# Side-chain replacements in a minibinder against a stress-response A/B barrel protein

The target was a stress-response A/B barrel domain-containing protein from a Dehalococcoidia bacterium. Its binding site was a largely helical surface bordered by a strand and loops.

Target sequence: MIRHIVTITLLENAPAKDIEAFFEELTPISEHPKAMDYHCGWNFQDIGQRCDIGISCTFANQADFEEYMASPDHTQPGAILARISKHYSVIDFKEGSPAEGRADTWSRRGSS

Starting minibinder, 74 residues: MTKEEKIALLSARVEDVLAASEENDAGYERDKEAYKGSSEEIIQAVYRAHIAISSGLQDQLFELFRQIREVEAQ

Backbone model:
């Protein structure tokens, strides 16, 4: 199974109506037939630097994940997200195994 | 150029990016059908090209809205 996690940090002054419109745009995504165990919520922790919104779901296999990633509901409407967000992050990983055997070959490629 | 004129130009660019995203999705649906039955390497190349374009358009959208906010703050 593949775990898909998105975290979103909002702009300090993001308008409430735009945030509501963003959650409305998530509805068809949350109902995607291949997305399982879908959860979306506000971060309740207010200590330290935190993301504001979290999204999580799973996919049975790589083909289902790729179908979801390529769906128009997922690929299209970034306008509201881009308007209300400071940034977002995405991670996709295989569930059920601990992080196996890559630490000794890992290379930091994101340093500028 | 006025604030309003700058925002109008940037907003027009937002609309261009949204139109490009719709064309990328429509093009992917056509390519999936055209390459149906092809090798896995070809099917993956079509998928990866589509995702790369989608990711780049999303980055452009974030940058355009960042610029709009900068102009609004002037």
């Amino acid at each position: 199974m593949i775990r898909h996690i998105v975290t979103i940090t909002l702009l300090e002054n993001a308008p409430a109506k735009d945030i509501e419109a963003f959650f409305e745009e998530l509805t068809p995504i949350s109902e995607h037939p291949k997305a399982m165990d879908y959860h979306c919520g506000w971060n309740f922790q207010d200590i330290g630097q935190r993301c504001d919104i979290g999204i999580s779901c799973t996919f049975a296999n790589q083909a289902d994940f790729e179908e979801y990633m390529a769906s128009p509901d997922h690929t299209q409407p970034g306008a509201i997200l881009a308007r209300i967000s400071k940034h977002y992050s995405v991670i996709d990983f295989k569930e059920g195994s601990p992080a196996e055997g890559r630490a000794d070959t890992w290379s930091r490629r994101g340093s500028s | 150029m006025t604030k309003e004129e700058k925002i109008a130009l940037l907003s027009a660019r937002v609309e261009d990016v949204l139109a490009a995203s719709e064309e990328n999705d429509a093009g992917y649906e056509r390519d999936k059908e055209a390459y149906k039955g092809s090798s896995e390497e070809i099917i993956q190349a079509v998928y990866r090209a589509h995702i790369a374009i989608s990711s780049g358009l999303q980055d452009q959208l974030f940058e355009l809205f960042r610029q709009i906010r900068e102009v609004e703050a002037q």

The binder's second helix supplied most of the starting interface, running from target E66 and A70 past A79 and A82 to L11. Each candidate was made from and compared with the best design so far, termed the reference. All structures, and all gains or losses in binding, were computed rather than measured.

## 1. F62Y

In the presence of F62Y, predicted binding appeared diminished. Binder F62, on the second helix, lay against target L81, A82, S85 and Y88. Tyrosine hydrogen-bonded to S85 and also reached H87, but these gains may not have repaid the cost of burying a hydroxyl in a largely nonpolar patch.

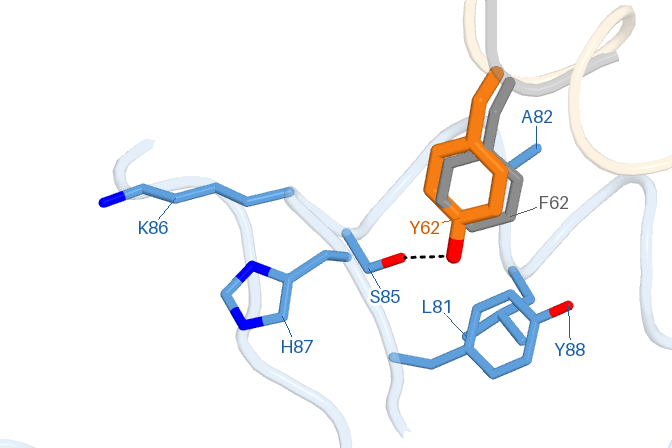
F62Y near target L81, A82, S85, H87 and Y88, with the old side chain gray, the new one orange and target residues blue. Dashes in these pictures mark polar contacts in a single prediction; the text goes by what most predictions agree on, which may be fewer bonds.

## 2. R69V

For binding to the target, R69V was predicted to be strongly detrimental. Binder R69, late in the second helix, had rested on target L11, whereas the valine variant could not be placed reliably. A short, β-branched residue may have lacked the necessary reach or suited the helix poorly.

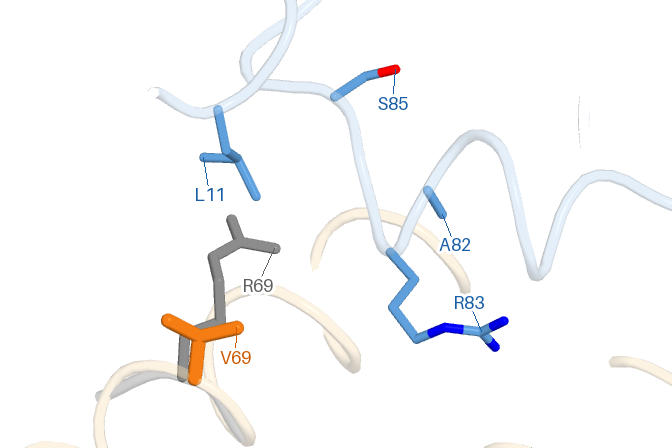
R69V, laid onto the reference pose, near target L11, A82, R83 and S85.

## 3. L61T

The prediction for L61T was that binding stayed flat, and the replacement was not kept. Binder L61 touched target A79 and A82, while threonine touched P77 and A82. This second-helix position seemed to tolerate a smaller, more polar residue.

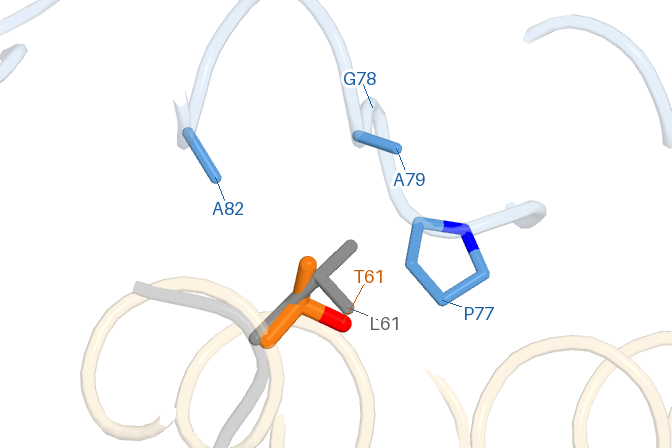
L61T beside target P77, G78, A79 and A82.

## 4. L18K+L61S+R69L

With L18K+L61S+R69L, modelled binding appeared greatly diminished. In the reference, binder L18 on the first helix grazed target A79, L61 covered target A79 and A82, and R69 met target L11. The candidate had no dependable binding arrangement. Polar groups facing the alanines or the loss of arginine could have contributed, but their effects were not separable.

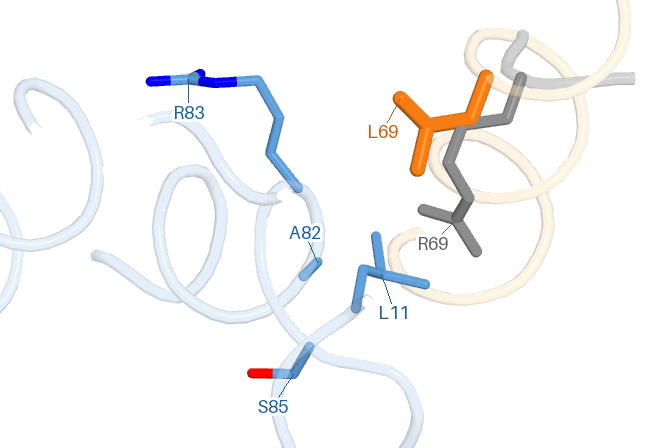
R69L, superimposed on the reference pose, with target L11, A82, R83 and S85.

## 5. Y47F

Y47F was computed to be severely detrimental to binding. Binder Y47, on the second helix, had lain across target E66 and A70, and removing its hydroxyl left the binder's placement uncertain. That hydroxyl had shown no hydrogen bond to the target, so the contacts did not explain the loss.

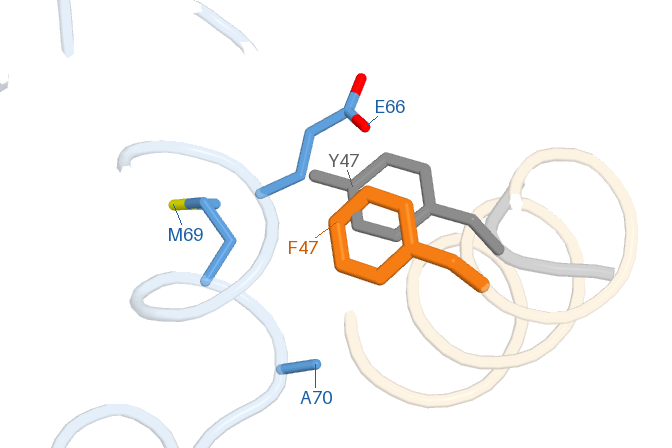
Y47F beside target E66, M69 and A70.

## 6. F65M

For F65M, predicted binding was flat, and the starting design remained the reference. Methionine preserved the ring's contacts with target A82 and R83 but lost A79, while binder R69 gained a hydrogen bond to the backbone of target A82. A flexible hydrophobic residue apparently sufficed here.

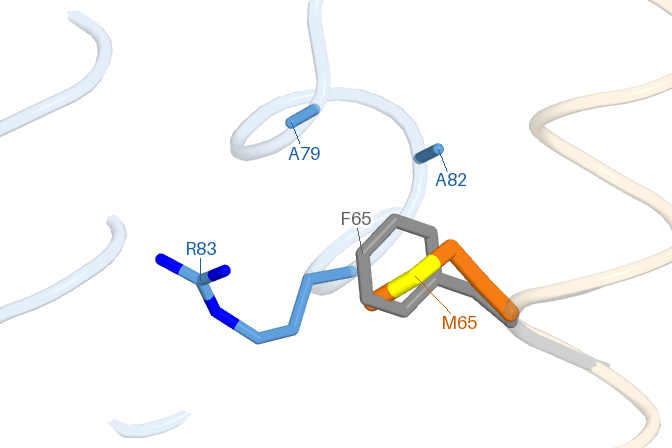
F65M with target A79, A82 and R83.

## 7. L18I

In the presence of L18I, predicted binding appeared enhanced, and this candidate became the reference. Leucine had only brushed target A79, whereas isoleucine settled against it. Branching closer to the backbone probably positioned the same nonpolar bulk better against the alanine's methyl group.

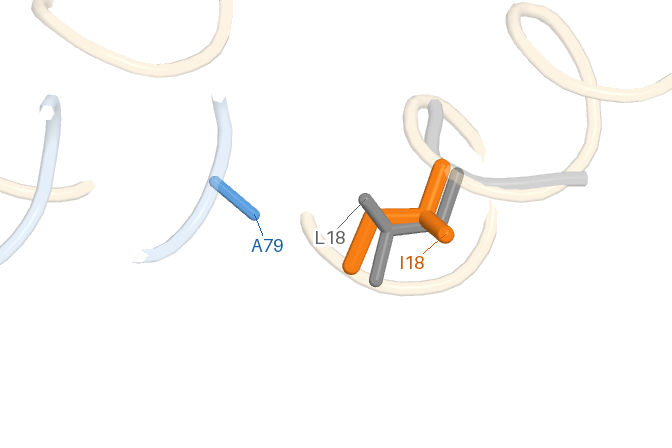
L18I opposite target A79.

## 8. Q58A

For modelled binding, Q58A was highly detrimental. Binder Q58, midway along the second helix, hydrogen-bonded to the backbone of target G78 and lay against G78 and Y88. Alanine scarcely reached Y88, and binder F62 exchanged target L81 for K86. Because glycine has no side chain, the binder probably needed a longer residue to fill the space above G78.

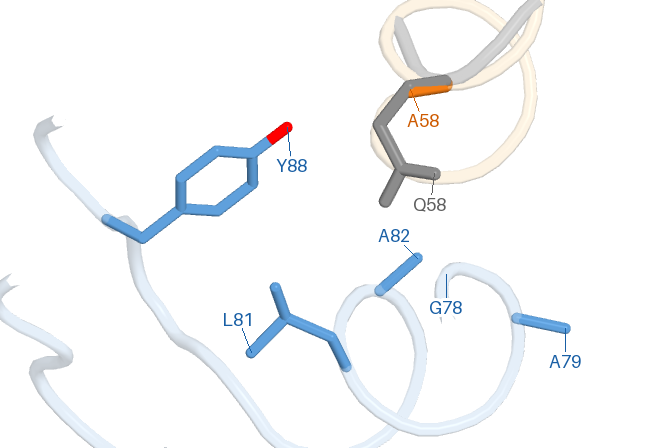
Q58A near target G78, L81 and Y88.

## 9. Q44R+S54Y+Q58L

The prediction for Q44R+S54Y+Q58L was that binding went up, and all three second-helix replacements were carried forward. Binder R44 only grazed target E66, to which glutamine had hydrogen-bonded. Binder Y54 lay on target H74 and T75, where serine had made no lasting contact in the reference. Binder L58 gave up the backbone hydrogen bond but still covered target G78 and Y88.

Elsewhere, binder D25, Y47 and I51 gained contact with target P72, M69 and A70, respectively. Broader packing plausibly outweighed the lost hydrogen bonds, although no single replacement could be credited.

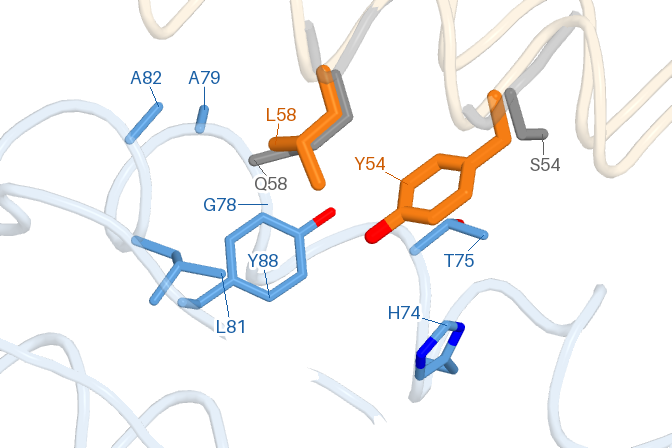
Q58L and S54Y with target H74, T75, G78 and Y88.

## 10. Y54N+L58Q+F65Y

With Y54N+L58Q+F65Y, computed binding appeared sharply diminished. Binder N54 lost target H74 and hardly reached T75. Binder Q58 recovered its hydrogen bond to target G78 but lost Y88, while binder Y65 stayed on target A82 and R83. Reduced packing at the centre was a plausible cause, though a cost from the added hydroxyl could not be excluded.

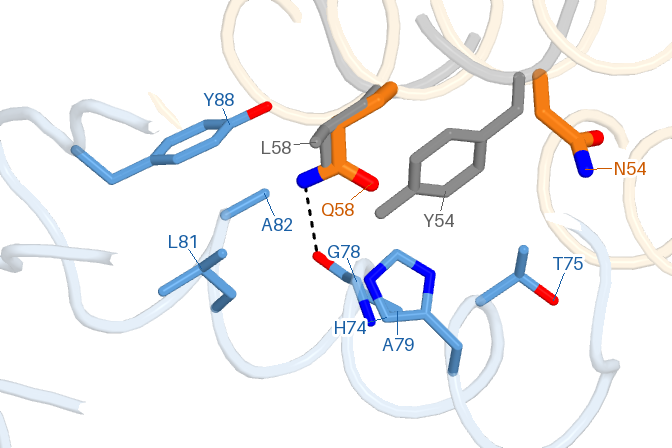
L58Q and Y54N near target H74, T75, G78 and Y88.

## 11. Y47F+L58Q+F62M

For binding to the target, Y47F+L58Q+F62M was predicted to be strongly detrimental. Binder F47 retained tyrosine's contacts, and Q58 hydrogen-bonded to target G78 and Y88 but no longer packed against the latter. Binder M62 lost target L81, and binder D25 lost target P72. Added hydrogen bonds again seemed unable to offset lost packing, although Y47F, already unfavorable alone in an earlier design, may also have contributed.

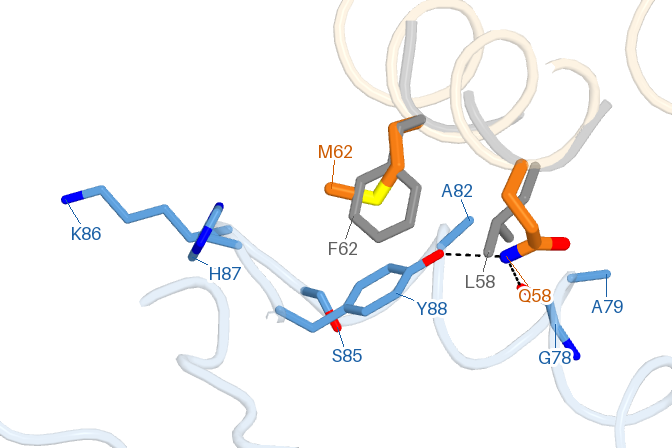
F62M and L58Q beside target G78, A82, S85 and Y88.

## 12. L9E

For L9E, the computed verdict was flat binding, so the reference stood. Neither leucine nor glutamate at this first-helix position made persistent contact with the target, which probably explained why the charge was tolerated.

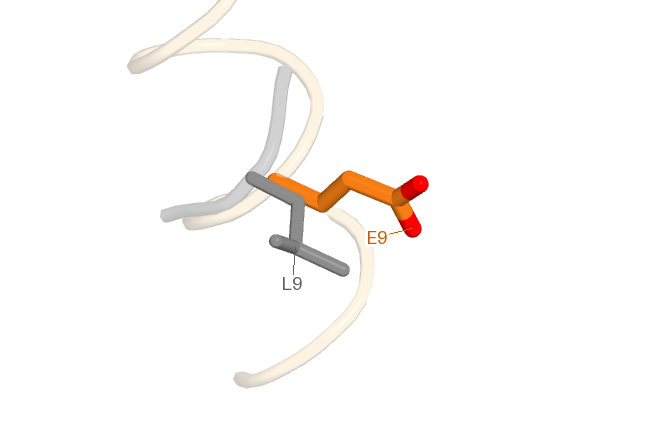
L9E, with no target residue close enough to be drawn.

## 13. Y54T

In the presence of Y54T, modelled binding appeared diminished. Threonine kept target T75 but lost H74, and binder D25 and I51 lost target P72 and A70, respectively. This suggested that the large ring both spanned the local surface and helped seat other parts of the binder.

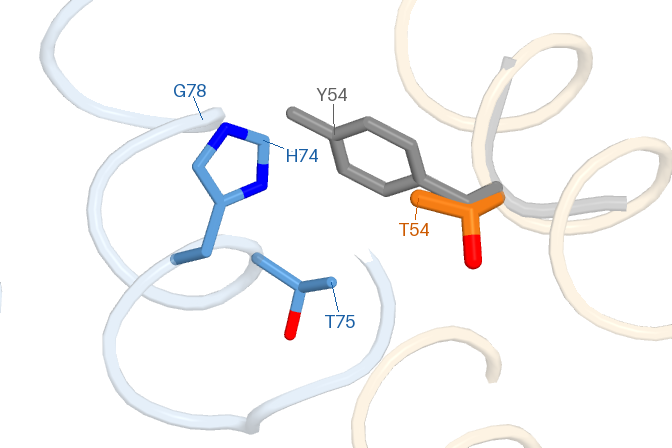
Y54T with target H74, T75 and G78.

## 14. Y54D

For predicted binding, Y54D was detrimental. Aspartate touched only target T75 and gave up the same contacts as threonine. The similar result for charged and neutral residues pointed to the missing ring more than to the charge.

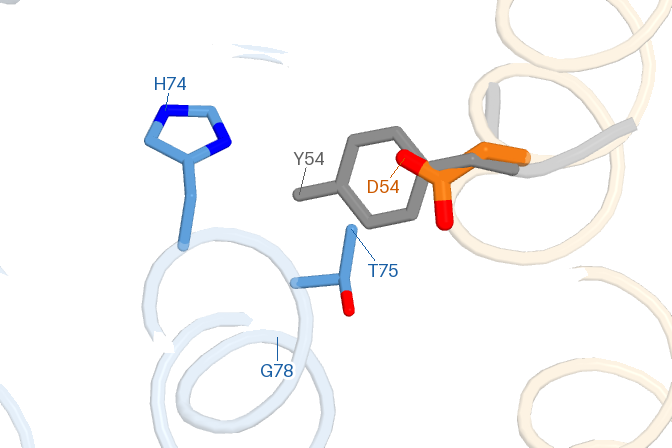
Y54D with target H74, T75 and G78.

## 15. I18H

The prediction for I18H was that binding went down steeply. Histidine still met target A79, but binder D25 parted from target P72 and binder I51 from target A70. The flat, polar ring may have fitted the alanine poorly and shifted the binder.

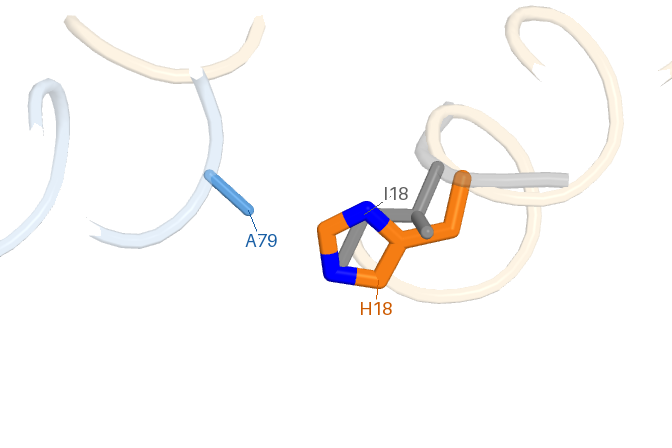
I18H opposite target A79.

## 16. I42T

With I42T, computed binding appeared enhanced, and the candidate became the reference. Neither residue at this second-helix position engaged the target consistently. However, binder Y28 gained a hydrogen bond to the backbone of target E67 and contact with S71 and P72, while binder Y47 lost target M69. The benefit was presumably indirect, perhaps arising from an adjustment between the binder's helices.

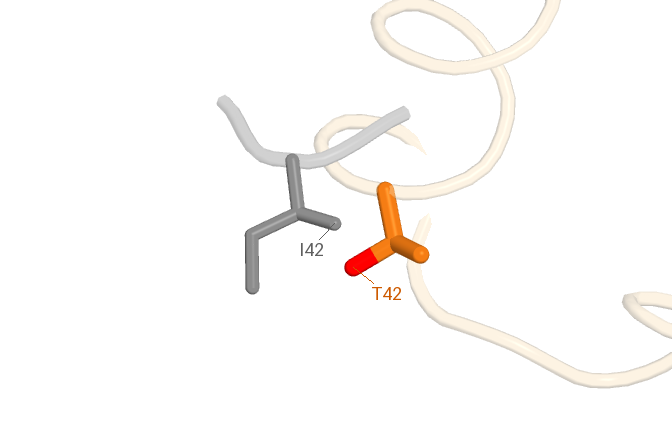
I42T, with no target residue near enough to be shown.

## 17. R48K

For binding to the target, R48K was predicted to be detrimental, and arginine was retained. Binder R48, on the second helix, lay against target E66 and formed a salt bridge with it. Lysine held no stable contact, and binder Y28 lost its new interactions, although binder Y47 regained target M69. Charge alone seemed insufficient, perhaps because arginine's broad guanidinium group pairs more readily with a carboxylate.

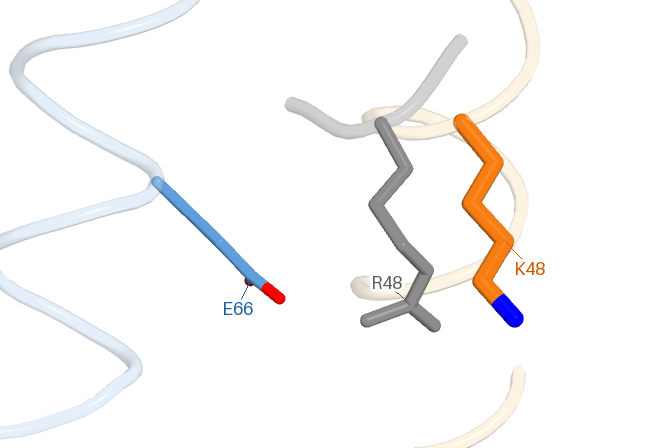
R48K beside target E66.

## The final design and the target's preferences

The best design was candidate 16, which carried L18I+I42T+Q44R+S54Y+Q58L. It was predicted to bind far better than the starting design, and its interface was modelled with confidence.

Final sequence: MTKEEKIALLSARVEDVIAASEENDAGYERDKEAYKGSSEETIRAVYRAHIAIYSGLLDQLFELFRQIREVEAQ

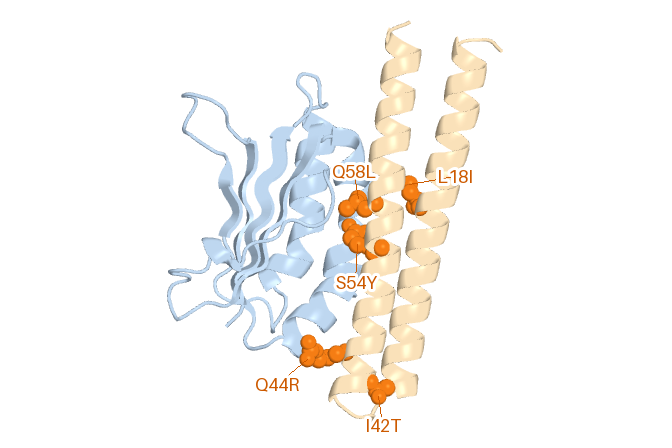
The final complex, with the target pale blue, the binder pale orange and side chains that differ from the start shown as orange spheres.

At the centre of the site, the predictions favored nonpolar and aromatic binder residues: isoleucine at 18 against target A79, tyrosine at 54 across target H74 and T75, and phenylalanine at 62 among target L81, A82 and Y88. Leucine at 58, over target G78 and Y88, fitted this pattern but was never tested alone.

Around the acidic target residues E66 and E67, they favored arginine at binder position 48 and tyrosine at 47. In the final model, binder R44 and K32 also formed salt bridges there, while binder Y28 and D25 hydrogen-bonded to target E67 and T75, respectively. Arginine was preferred at binder position 69, beside target L11, and threonine at 42, outside the interface. Binder positions 9, 61 and 65 tolerated the single replacements tried.

The predictions argued against shortening binder residues 54, 58 or 69, placing a polar residue at 18, using lysine at 48, adding a hydroxyl at 62 or removing the one at 47. Overall, they favored preserving close packing over trading it for hydrogen bonds.